Interviewer: The target is an HD-GYP domain-containing protein from the Terrabacteria group.

Target sequence: MHEQVENTFFETILALANAMDARDTYTNNHSLRLAYLAEAVCRELHCPEEVIQAVHWAAMLHDIGKIGVPDEILRKPGPLTEEEWSIMRQHPEIGARIVAPIRKLANVAPLIRSHHENFDGSGYPNGLKGEQIPFGARLLAIVDAYGAMTDVRVYRTNRKPAEAIEELRKCSGTQFDPLLVEVFIRILEKDATRPLDPSVLGRFG

Starting binder sequence: SDDDDDREALFDAFRFFRVIFRDPELRDRFDRFLERHRDDDDFDDGEDFFRELMRLFRRAFRGNDAFNDAADRFFDFLDELD

Predicted structure:
């Protein structure tokens, strides 16, 4: 692909992502906050810069596939029907396919595709389990869940950080990678006194 | 060729934007726009393509301030490429 076409398409996607934040019920800055938190985990784990950049863009673009979800579904104040859920659950794959033509995001598309996979294999779209899920997608799942619980929303009050941390622990080993949950909680609580297991440091990146 | 594969991937990605165009007239215009450019032998720089695409999006997102601000920055970006 011609570099100018690729760069122009990337700018088009960024414009759409900005509109998507306004369509979803999140406040402005939701994706920026996720990127900040995910990068903090990556720096704690001493991830290579390439990994940090991939995680940054995955956080910024993870919900771009919601551009394909009708406003009536996306902004619905009540529970979704099963048919509406089948449409909503497509957004990770749609998002990955939207960014796929952009070669400088080649390592980002798999993270977007898999950010709703669950560590125990019960997620979507592919039912990946454990380390079959890319590292950045396992990380993004945790950060996205925390952000969703603590961000201001149109329809409900947000949870306190301590309540969100308790939910992350409850879902550790099922929805979330347990090693990444512990690293993330350390960062949130700013507890640097507990050394990381050296085997964790060697697994990322 | 590699250019044919890249172009096919790009147009596959564009199929997902169709649902944005809730107005049947706009949706038909988007479909014809994609079909015309899919067969365009000289789709090299894409500037005219992306200008027209963004104009279609602007009509679909009429009244959306966040999108219109982003669209203005996008057209400024394209003008600086010229």
């Amino acid at each position: 692909m011609h570099e100018q076409v690729e760069n122009t398409f990337f700018e088009t996607i960024l414009a759409l992502a900005n509109a998507m934040d306004a369509r979803d019920t999140y406040t402005n800055n939701h994706s920026l906050r996720l990127a900040y938190l995910a990068e903090a985990v990556c720096r704690e784990l001493h991830c290579p810069e390439e990994v940090i950049q991939a995680v940054h863009w995955a956080a910024m673009l993870h919900d771009i596939g919601k551009i394909g979800v009708p406003d009536e579904i996306l902004r619905k104040p009540g529970p979704l029907t099963e048919e509406e859920w089948s449409i909503m659950r497509q957004h990770p794959e749609i998002g990955a396919r939207i960014v796929a033509p952009i070669r400088k995001l080649a390592n980002v598309a798999p993270l977007i595709r898999s950010h709703h996979e669950n560590f125990d294999g019960s997620g979507y779209p592919n039912g990946l389990k454990g380390e079959q899920i890319p590292f950045g997608a396992r990380l993004l799942a945790i950060v996205d869940a925390y952000g969703a619980m603590t961000d201001v929303r149109v329809y409900r009050t947000n949870r306190k950080p301590a309540e969100a941390i308790e939910e992350l622990r409850k879902c550790s080993g099922t929805q979330f990678d347990p090693l990444l949950v512990e690293v993330f909680i350390r960062i949130l609580e700013k507890d640097a006194t507990r050394p990381l297991d050296p085997s964790v440091l060697g697994r990322f990146g | 060729s590699d250019d044919d594969d890249d172009r096919e991937a790009l147009f596959d990605a564009f199929r997902f934007f169709r649902v944005i165009f809730r107005d049947p007239e706009l949706r038909d215009r988007f479909d014809r726009f994609l079909e015309r450019h899919r067969d365009d032998d000289d789709f090299d720089d894409g500037e005219d393509f992306f200008r027209e695409l963004m104009r279609l999006f602007r009509r679909a997102f009429r009244g959306n301030d966040a999108f219109n601000d982003a669209a203005d920055r996008f057209f400024d970006f394209l003008d600086e490429l010229d």

Designer: Every structure and outcome here is predicted; none is measured.

Interviewer: Is it true that D6E/A70S leaves predicted binding unaffected?

Designer: Yes, essentially, so the starting design remains the parent sequence. In binder helix 1, the longer E6 trades contact with target M1 for a salt bridge to R103. In helix 4, S70 still touches target A15, and its hydroxyl adds a hydrogen bond to N18.

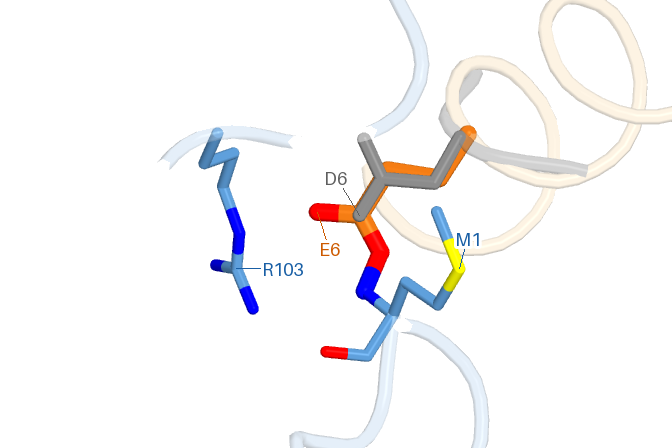
D6E beside target M1 and R103, with the old side chain gray, the new one orange and target residues blue. Each close-up shows one of several predicted models, with close polar atoms joined by dashes; the text follows the consensus of the predictions, so the two can differ.

Interviewer: Tell me whether A13R/F50Y improves or weakens predicted binding.

Designer: It weakens it, and the variant has no reliable placement on the target. The parent's A13 lies against target I98 and P101, and F50, in helix 3, covers target V5, T8 and F9. Those largely nonpolar surfaces may suit neither a long charged chain nor an added hydroxyl.

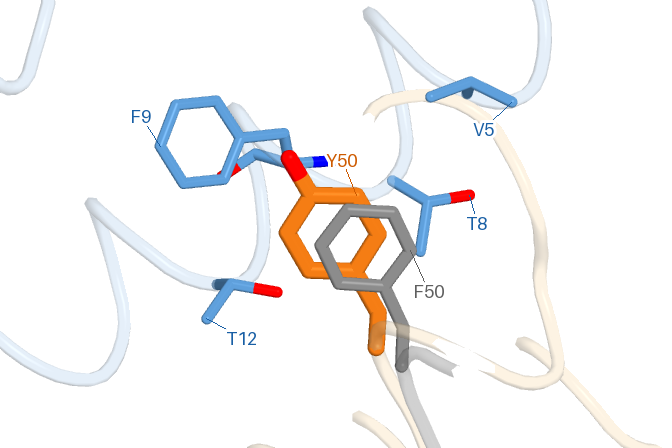
F50Y near target V5, T8, F9 and T12, with the variant overlaid on the earlier pose.

Interviewer: Does A13S/F16L/A70S/F77R bind less well in the model?

Designer: No, it is predicted to bind better and becomes the parent sequence. S13 keeps the alanine's contacts, adds target F9 and hydrogen-bonds to the backbone of target R97. Binder L16 stays on target R97 and I98 but leaves I94. S70 again bonds to target N18, while R77 replaces a ring on target T8 and E11 with a salt bridge to E11. Binder D12 loses its bridge to R97. The new polar pairings may help, but no mutation is isolated.

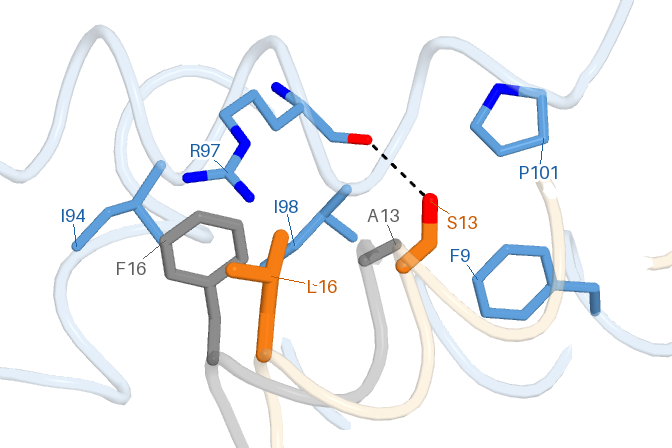
A13S and F16L with target F9, I94, R97, I98 and P101.

Interviewer: Does F17L/V19P/R51Y undermine what the parent sequence does well?

Designer: No, it builds on it in the prediction, and all three carry forward. In helix 1, L17 gives up target F9 but retains target L16, I67 and I98, so an aliphatic chain seems sufficient. P19 rests on target G68 as valine did, and position 51 has no lasting contact either way. Binder N64 gains target A19, though the contacts don't clearly explain the improvement.

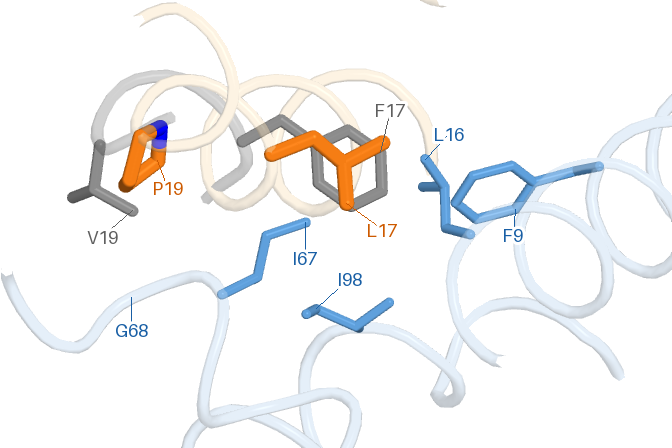
F17L and V19P with target F9, L16, I67, G68 and I98.

Interviewer: Would L10A/L53S leave binding as it is?

Designer: No, predicted binding drops sharply. Binder L10 sits against target P101, which alanine hardly reaches. In helix 3, L53 only grazes target T12, and serine has no stable contact. Removing these hydrophobic chains could cost both interface coverage and packing within the binder.

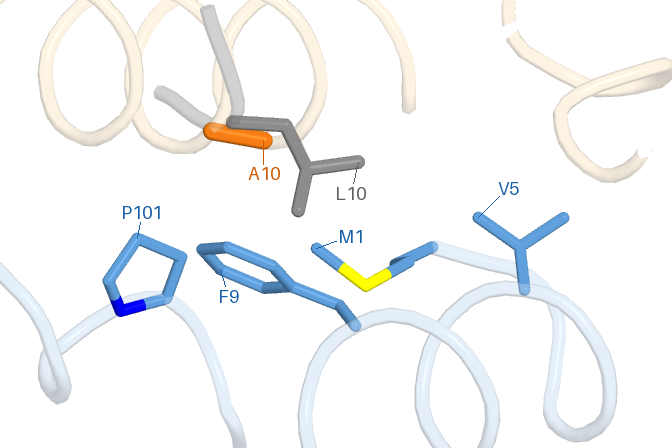
L10A with target M1, V5, F9 and P101.

Interviewer: Is S13E/L53I/F74M better or worse than the parent sequence?

Designer: Much worse in the prediction, with no dependable pose. The parent's S13 nestles among target F9, I98 and P101, bonding to the backbone of R97 and I98. Glutamate plausibly brings too much bulk and charge there. However, the mutations also replace L53, near target T12, and F74, on target T8, so the cause is uncertain.

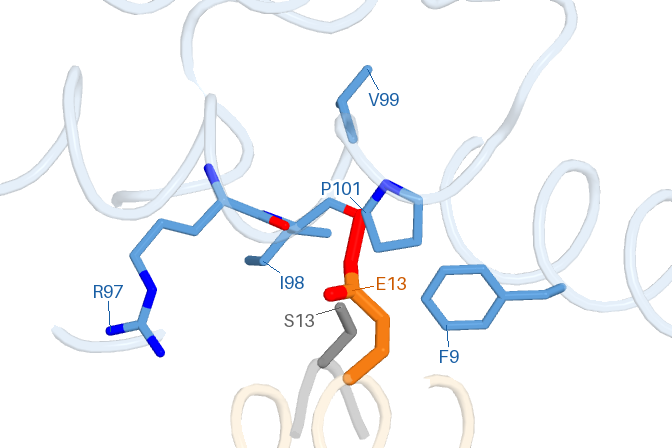
S13E with target F9, R97, I98, V99 and P101.

Interviewer: Does the D69R/F74V variant bind less well?

Designer: No, predicted binding improves, making this the parent sequence. Both sit in helix 4. R69 brushes target N28, where aspartate had no steady partner. V74 touches target E11 instead of T8, and binder R77 gains contact with target N7 and T8. Removing the large ring may let this helix settle more comfortably.

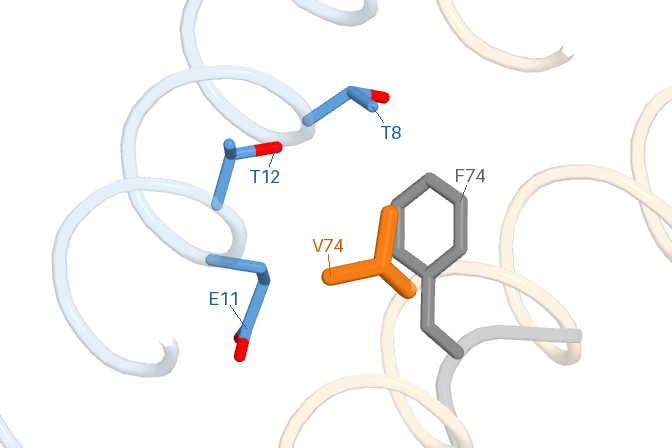
F74V with target T8, E11 and T12.

Interviewer: Does F67Y/R77K undermine the interface?

Designer: Yes, severely, according to the prediction. F67, in helix 4, covers target A15, L16 and A19, whereas tyrosine loses A19. A hydroxyl may be awkward on so nonpolar a patch. K77 also lets go of target N7 and T8, so either mutation could contribute.

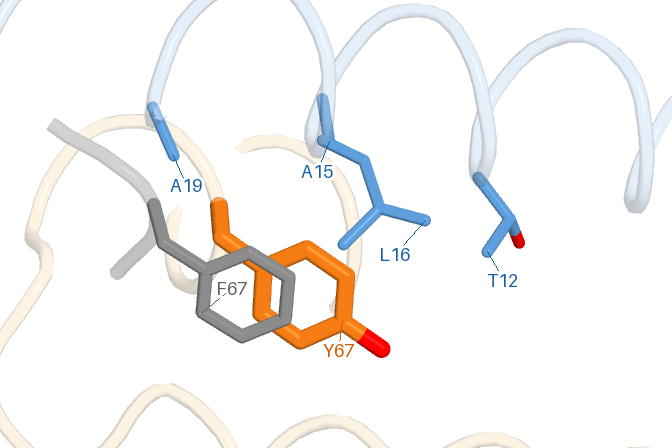
F67Y with target T12, A15, L16 and A19.

Interviewer: Is it true that S13A/S70E/R73K makes no difference?

Designer: Yes, predicted binding is essentially unchanged, and the parent sequence stays. A13 contacts target F9, I98 and P101 without serine's backbone hydrogen bonds, suggesting that smallness matters more than the hydroxyl. E70 preserves the contact with target A15 and the bond to N18. K73 loses arginine's salt bridge to target E11 at no evident net cost.

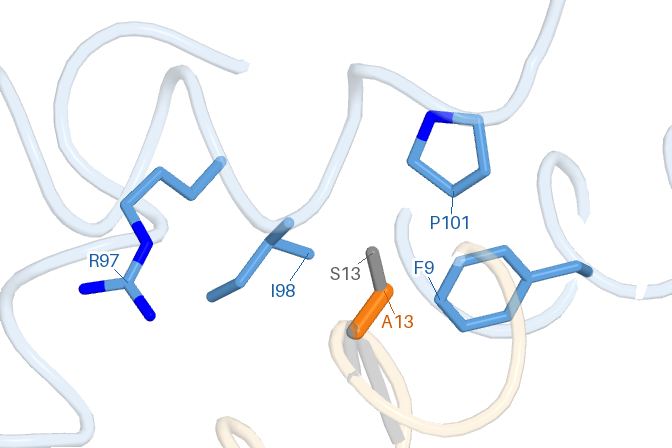
S13A with target F9, R97, I98 and P101.

Interviewer: Tell me whether M54F/A66I helps or hurts.

Designer: It hurts predicted binding. F54, in helix 3, meets target T12 just as methionine does. In helix 4, I66 presses against target N18, A22 and N28, which alanine only skims. Yet binder N64 loses target A19, S70 its bond to N18, and R77 its contact with N7. The added bulk may displace its neighbors.

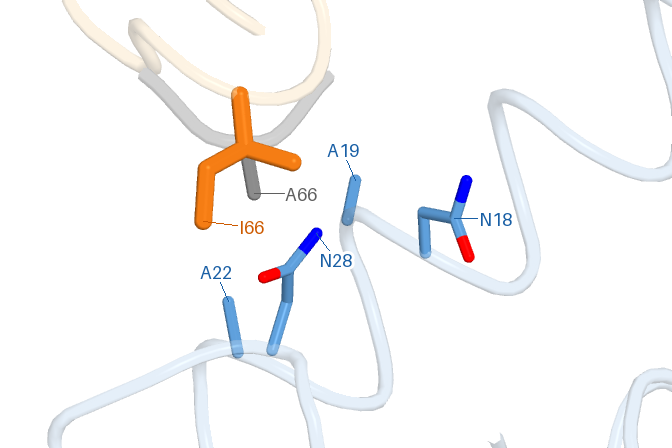
A66I with target N18, A19, A22 and N28.

Interviewer: Does L17I/I20M bind less well than the parent sequence?

Designer: No, about as well in the model, and it isn't adopted. I17 keeps target L16 and I98 but loses I67, while M20 covers target L16 and I67 as isoleucine did. This patch opposite helix 1 seems to tolerate different aliphatic shapes.

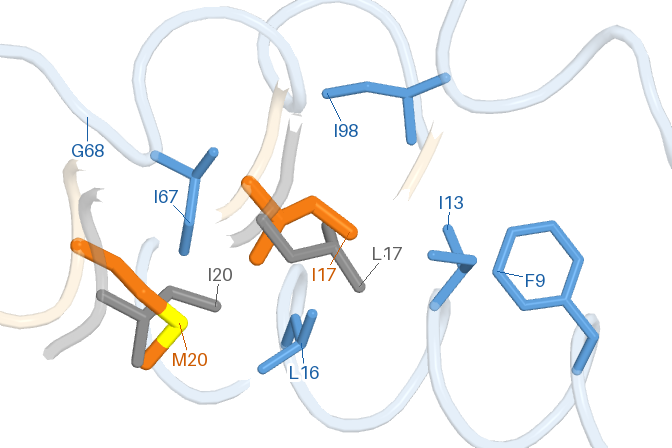
L17I and I20M with target F9, I13, L16, I67, G68 and I98.

Interviewer: Does P19Y/F43R/F50Y erode what the parent achieves?

Designer: Yes, predicted binding falls steeply. Y19 keeps target G68 but loses I67. Binder F43, in a loop, lies on target V5, whereas arginine merely grazes Q4. Y50 also loses V5, keeping T8 and F9. Uncovering that valine is a plausible cost. Both F50Y variants fare poorly, though neither tests it alone.

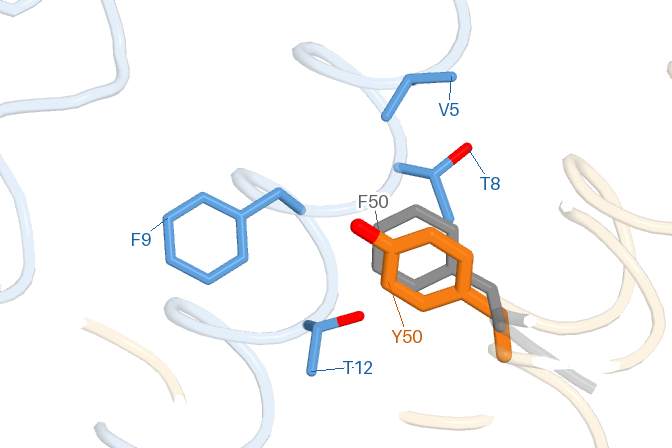
F50Y with target V5, T8, F9 and T12.

Interviewer: Would R7K/R77V leave binding unaffected?

Designer: Yes, the prediction hardly moves, so the parent sequence stands. Position 7, in helix 1, has no persistent contact with either side chain. V77 keeps target T8 but loses N7. Arginine therefore seems dispensable at 77, which casts more suspicion on F67Y in the earlier F67Y/R77K step.

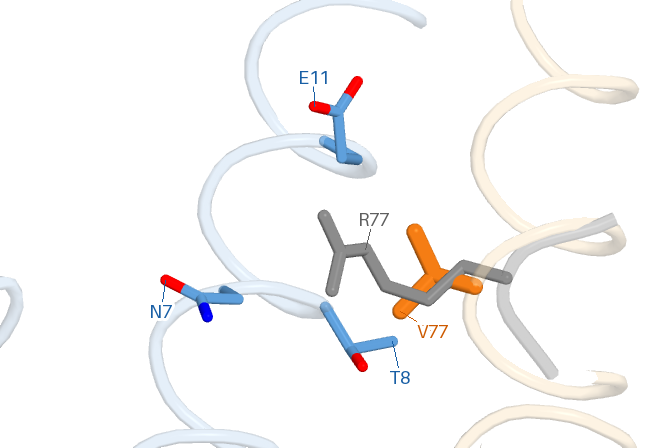
R77V with target N7, T8 and E11.

Interviewer: Does F14L/F61L leave the binder better or worse off?

Designer: Better, by prediction, and it becomes the parent sequence. L14, in helix 1, keeps the contact with target F9. L61, in helix 3, only lightly touches target L16 and A19, where phenylalanine sat firmly. Binder L10 loses target P101, and S13 its bond to the R97 backbone. These thinner contacts don't explain the gain.

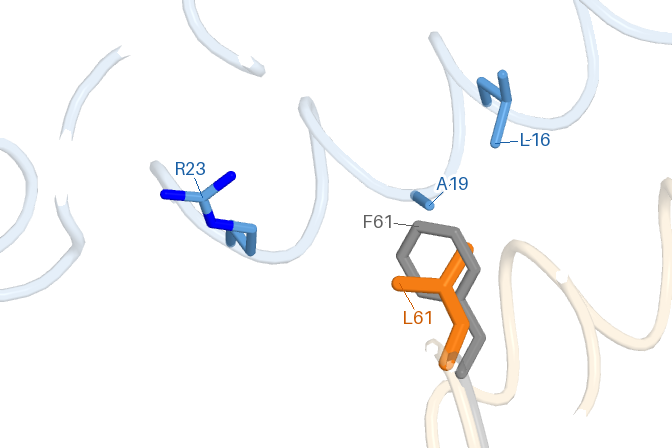
F61L with target L16, A19 and R23.

Interviewer: Does the S13Q/L16F variant bind less well?

Designer: Yes, it is predicted to bind far less well. Q13 touches target R97 and P101 but loses F9, I98 and the backbone hydrogen bond. Binder F16 regains target I94. Since the starting design also has F16, and every larger residue tried at 13 accompanies a decline, I suspect crowding by glutamine.

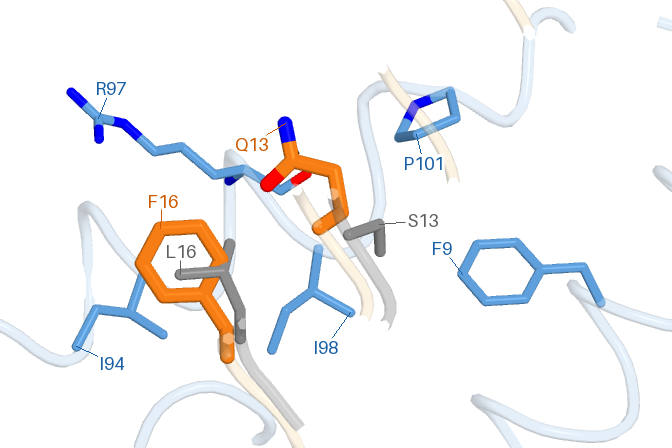
L16F and S13Q with target F9, I94, R97, I98 and P101.

Interviewer: Does D65R/A66G undermine the parent's fit?

Designer: Yes, predicted binding is much weaker. Position 65 has no steady target contact before or after, while G66 loses alanine's contact with target N18. Farther away, binder S13 loses target F9 and L17 loses target L16. Glycine's flexibility may loosen helix 4 and shift the whole binder.

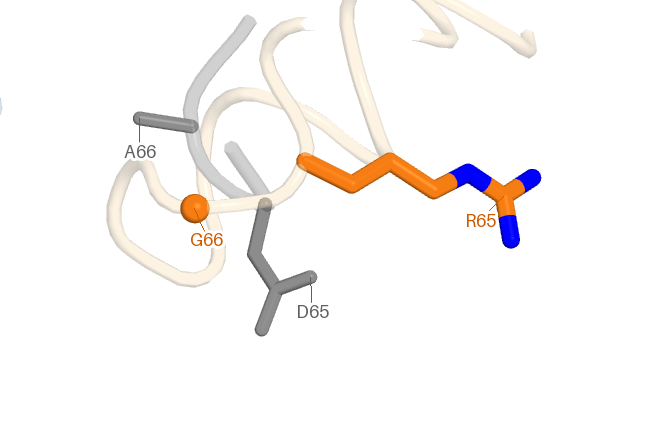
A66G and D65R, with the old binder overlaid on the new pose and no target residue near enough to draw.

Interviewer: Is it true that D65R/D82N leaves binding unchanged?

Designer: Yes, roughly, in the prediction, and the parent sequence is retained. Neither position 65 nor the binder's terminal residue 82 holds the target, before or after. With D65R apparently tolerated here, A66G is the likelier cause of the previous step's drop.

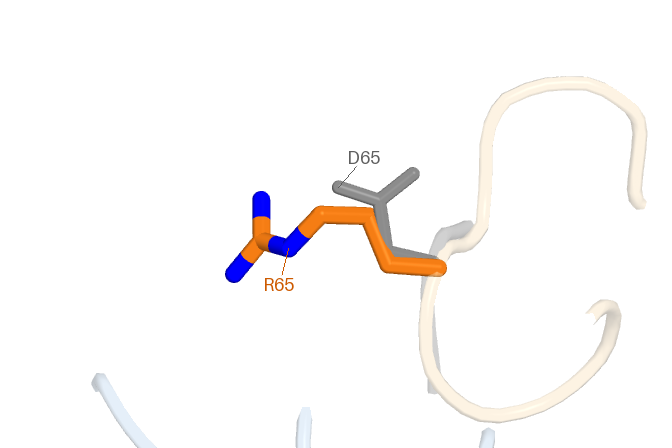
D65R, with no target residue near enough to draw.

Interviewer: Tell me whether D6E/D12E is better or worse.

Designer: Neither; predicted binding is about equal, and the parent sequence stays. E6 reproduces aspartate's contact and backbone hydrogen bond with target M1 and its salt bridge to R103. Position 12 has no stable partner either way. Both helix 1 sites appear to accept either acid.

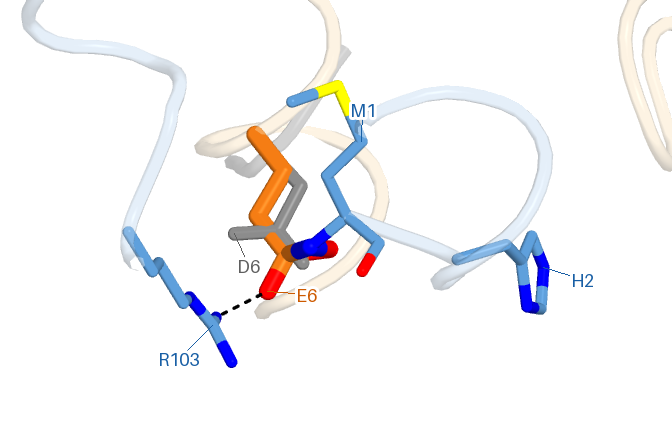
D6E with target M1, H2 and R103.

Interviewer: Which design is best overall?

Designer: The one from the F14L/F61L step. It carries A13S/F14L/F16L/F17L/V19P/R51Y/F61L/D69R/A70S/F74V/F77R and is predicted to bind far better than the start, with a confidently modelled interface.

Final binder sequence: SDDDDDREALFDSLRLLRPIFRDPELRDRFDRFLERHRDDDDFDDGEDFFYELMRLFRRALRGNDAFNRSADRVFDRLDELD

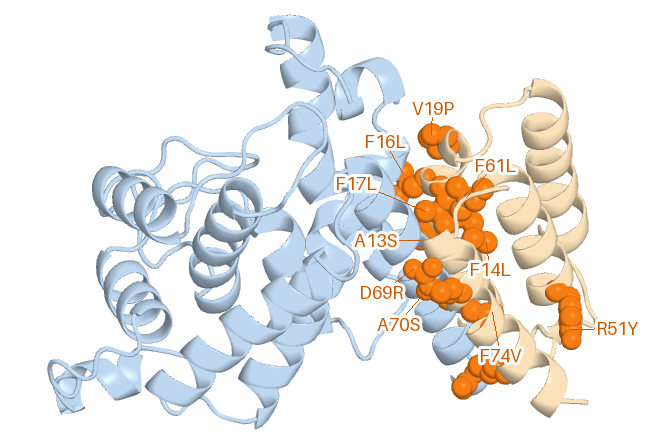
The final complex, with the target pale blue, the binder pale orange and side chains differing from the start as orange spheres.

Interviewer: What does this target want from a binder?

Designer: The predictions favor a hydrophobic face with moderately sized side chains. In binder helix 1, that means leucines at 10 and 14 on target F9, leucine at 16 on R97 and I98, and aliphatic residues at 17 and 20 around I67. Position 13 does best as serine or alanine, with proline at 19 against target G68.

They favor keeping binder F43 and F50 over target V5, M54 and F57 on T12, and F67 on A15, L16 and A19. Elsewhere, replacing phenylalanines at 14, 16, 17, 61 and 74 with leucine or valine accompanies predicted gains. Alanine suits 66, beside target N18. The polar edge is more forgiving, accepting either acid at 6, serine or glutamate at 70, and arginine or valine at 77.

The predictions argue against long polar residues at 13, tyrosine at 50 or 67, arginine at 43, glycine or added bulk at 66, and shrinking L10 and L53 together. Because every step combines mutations, each single-position preference remains an inference.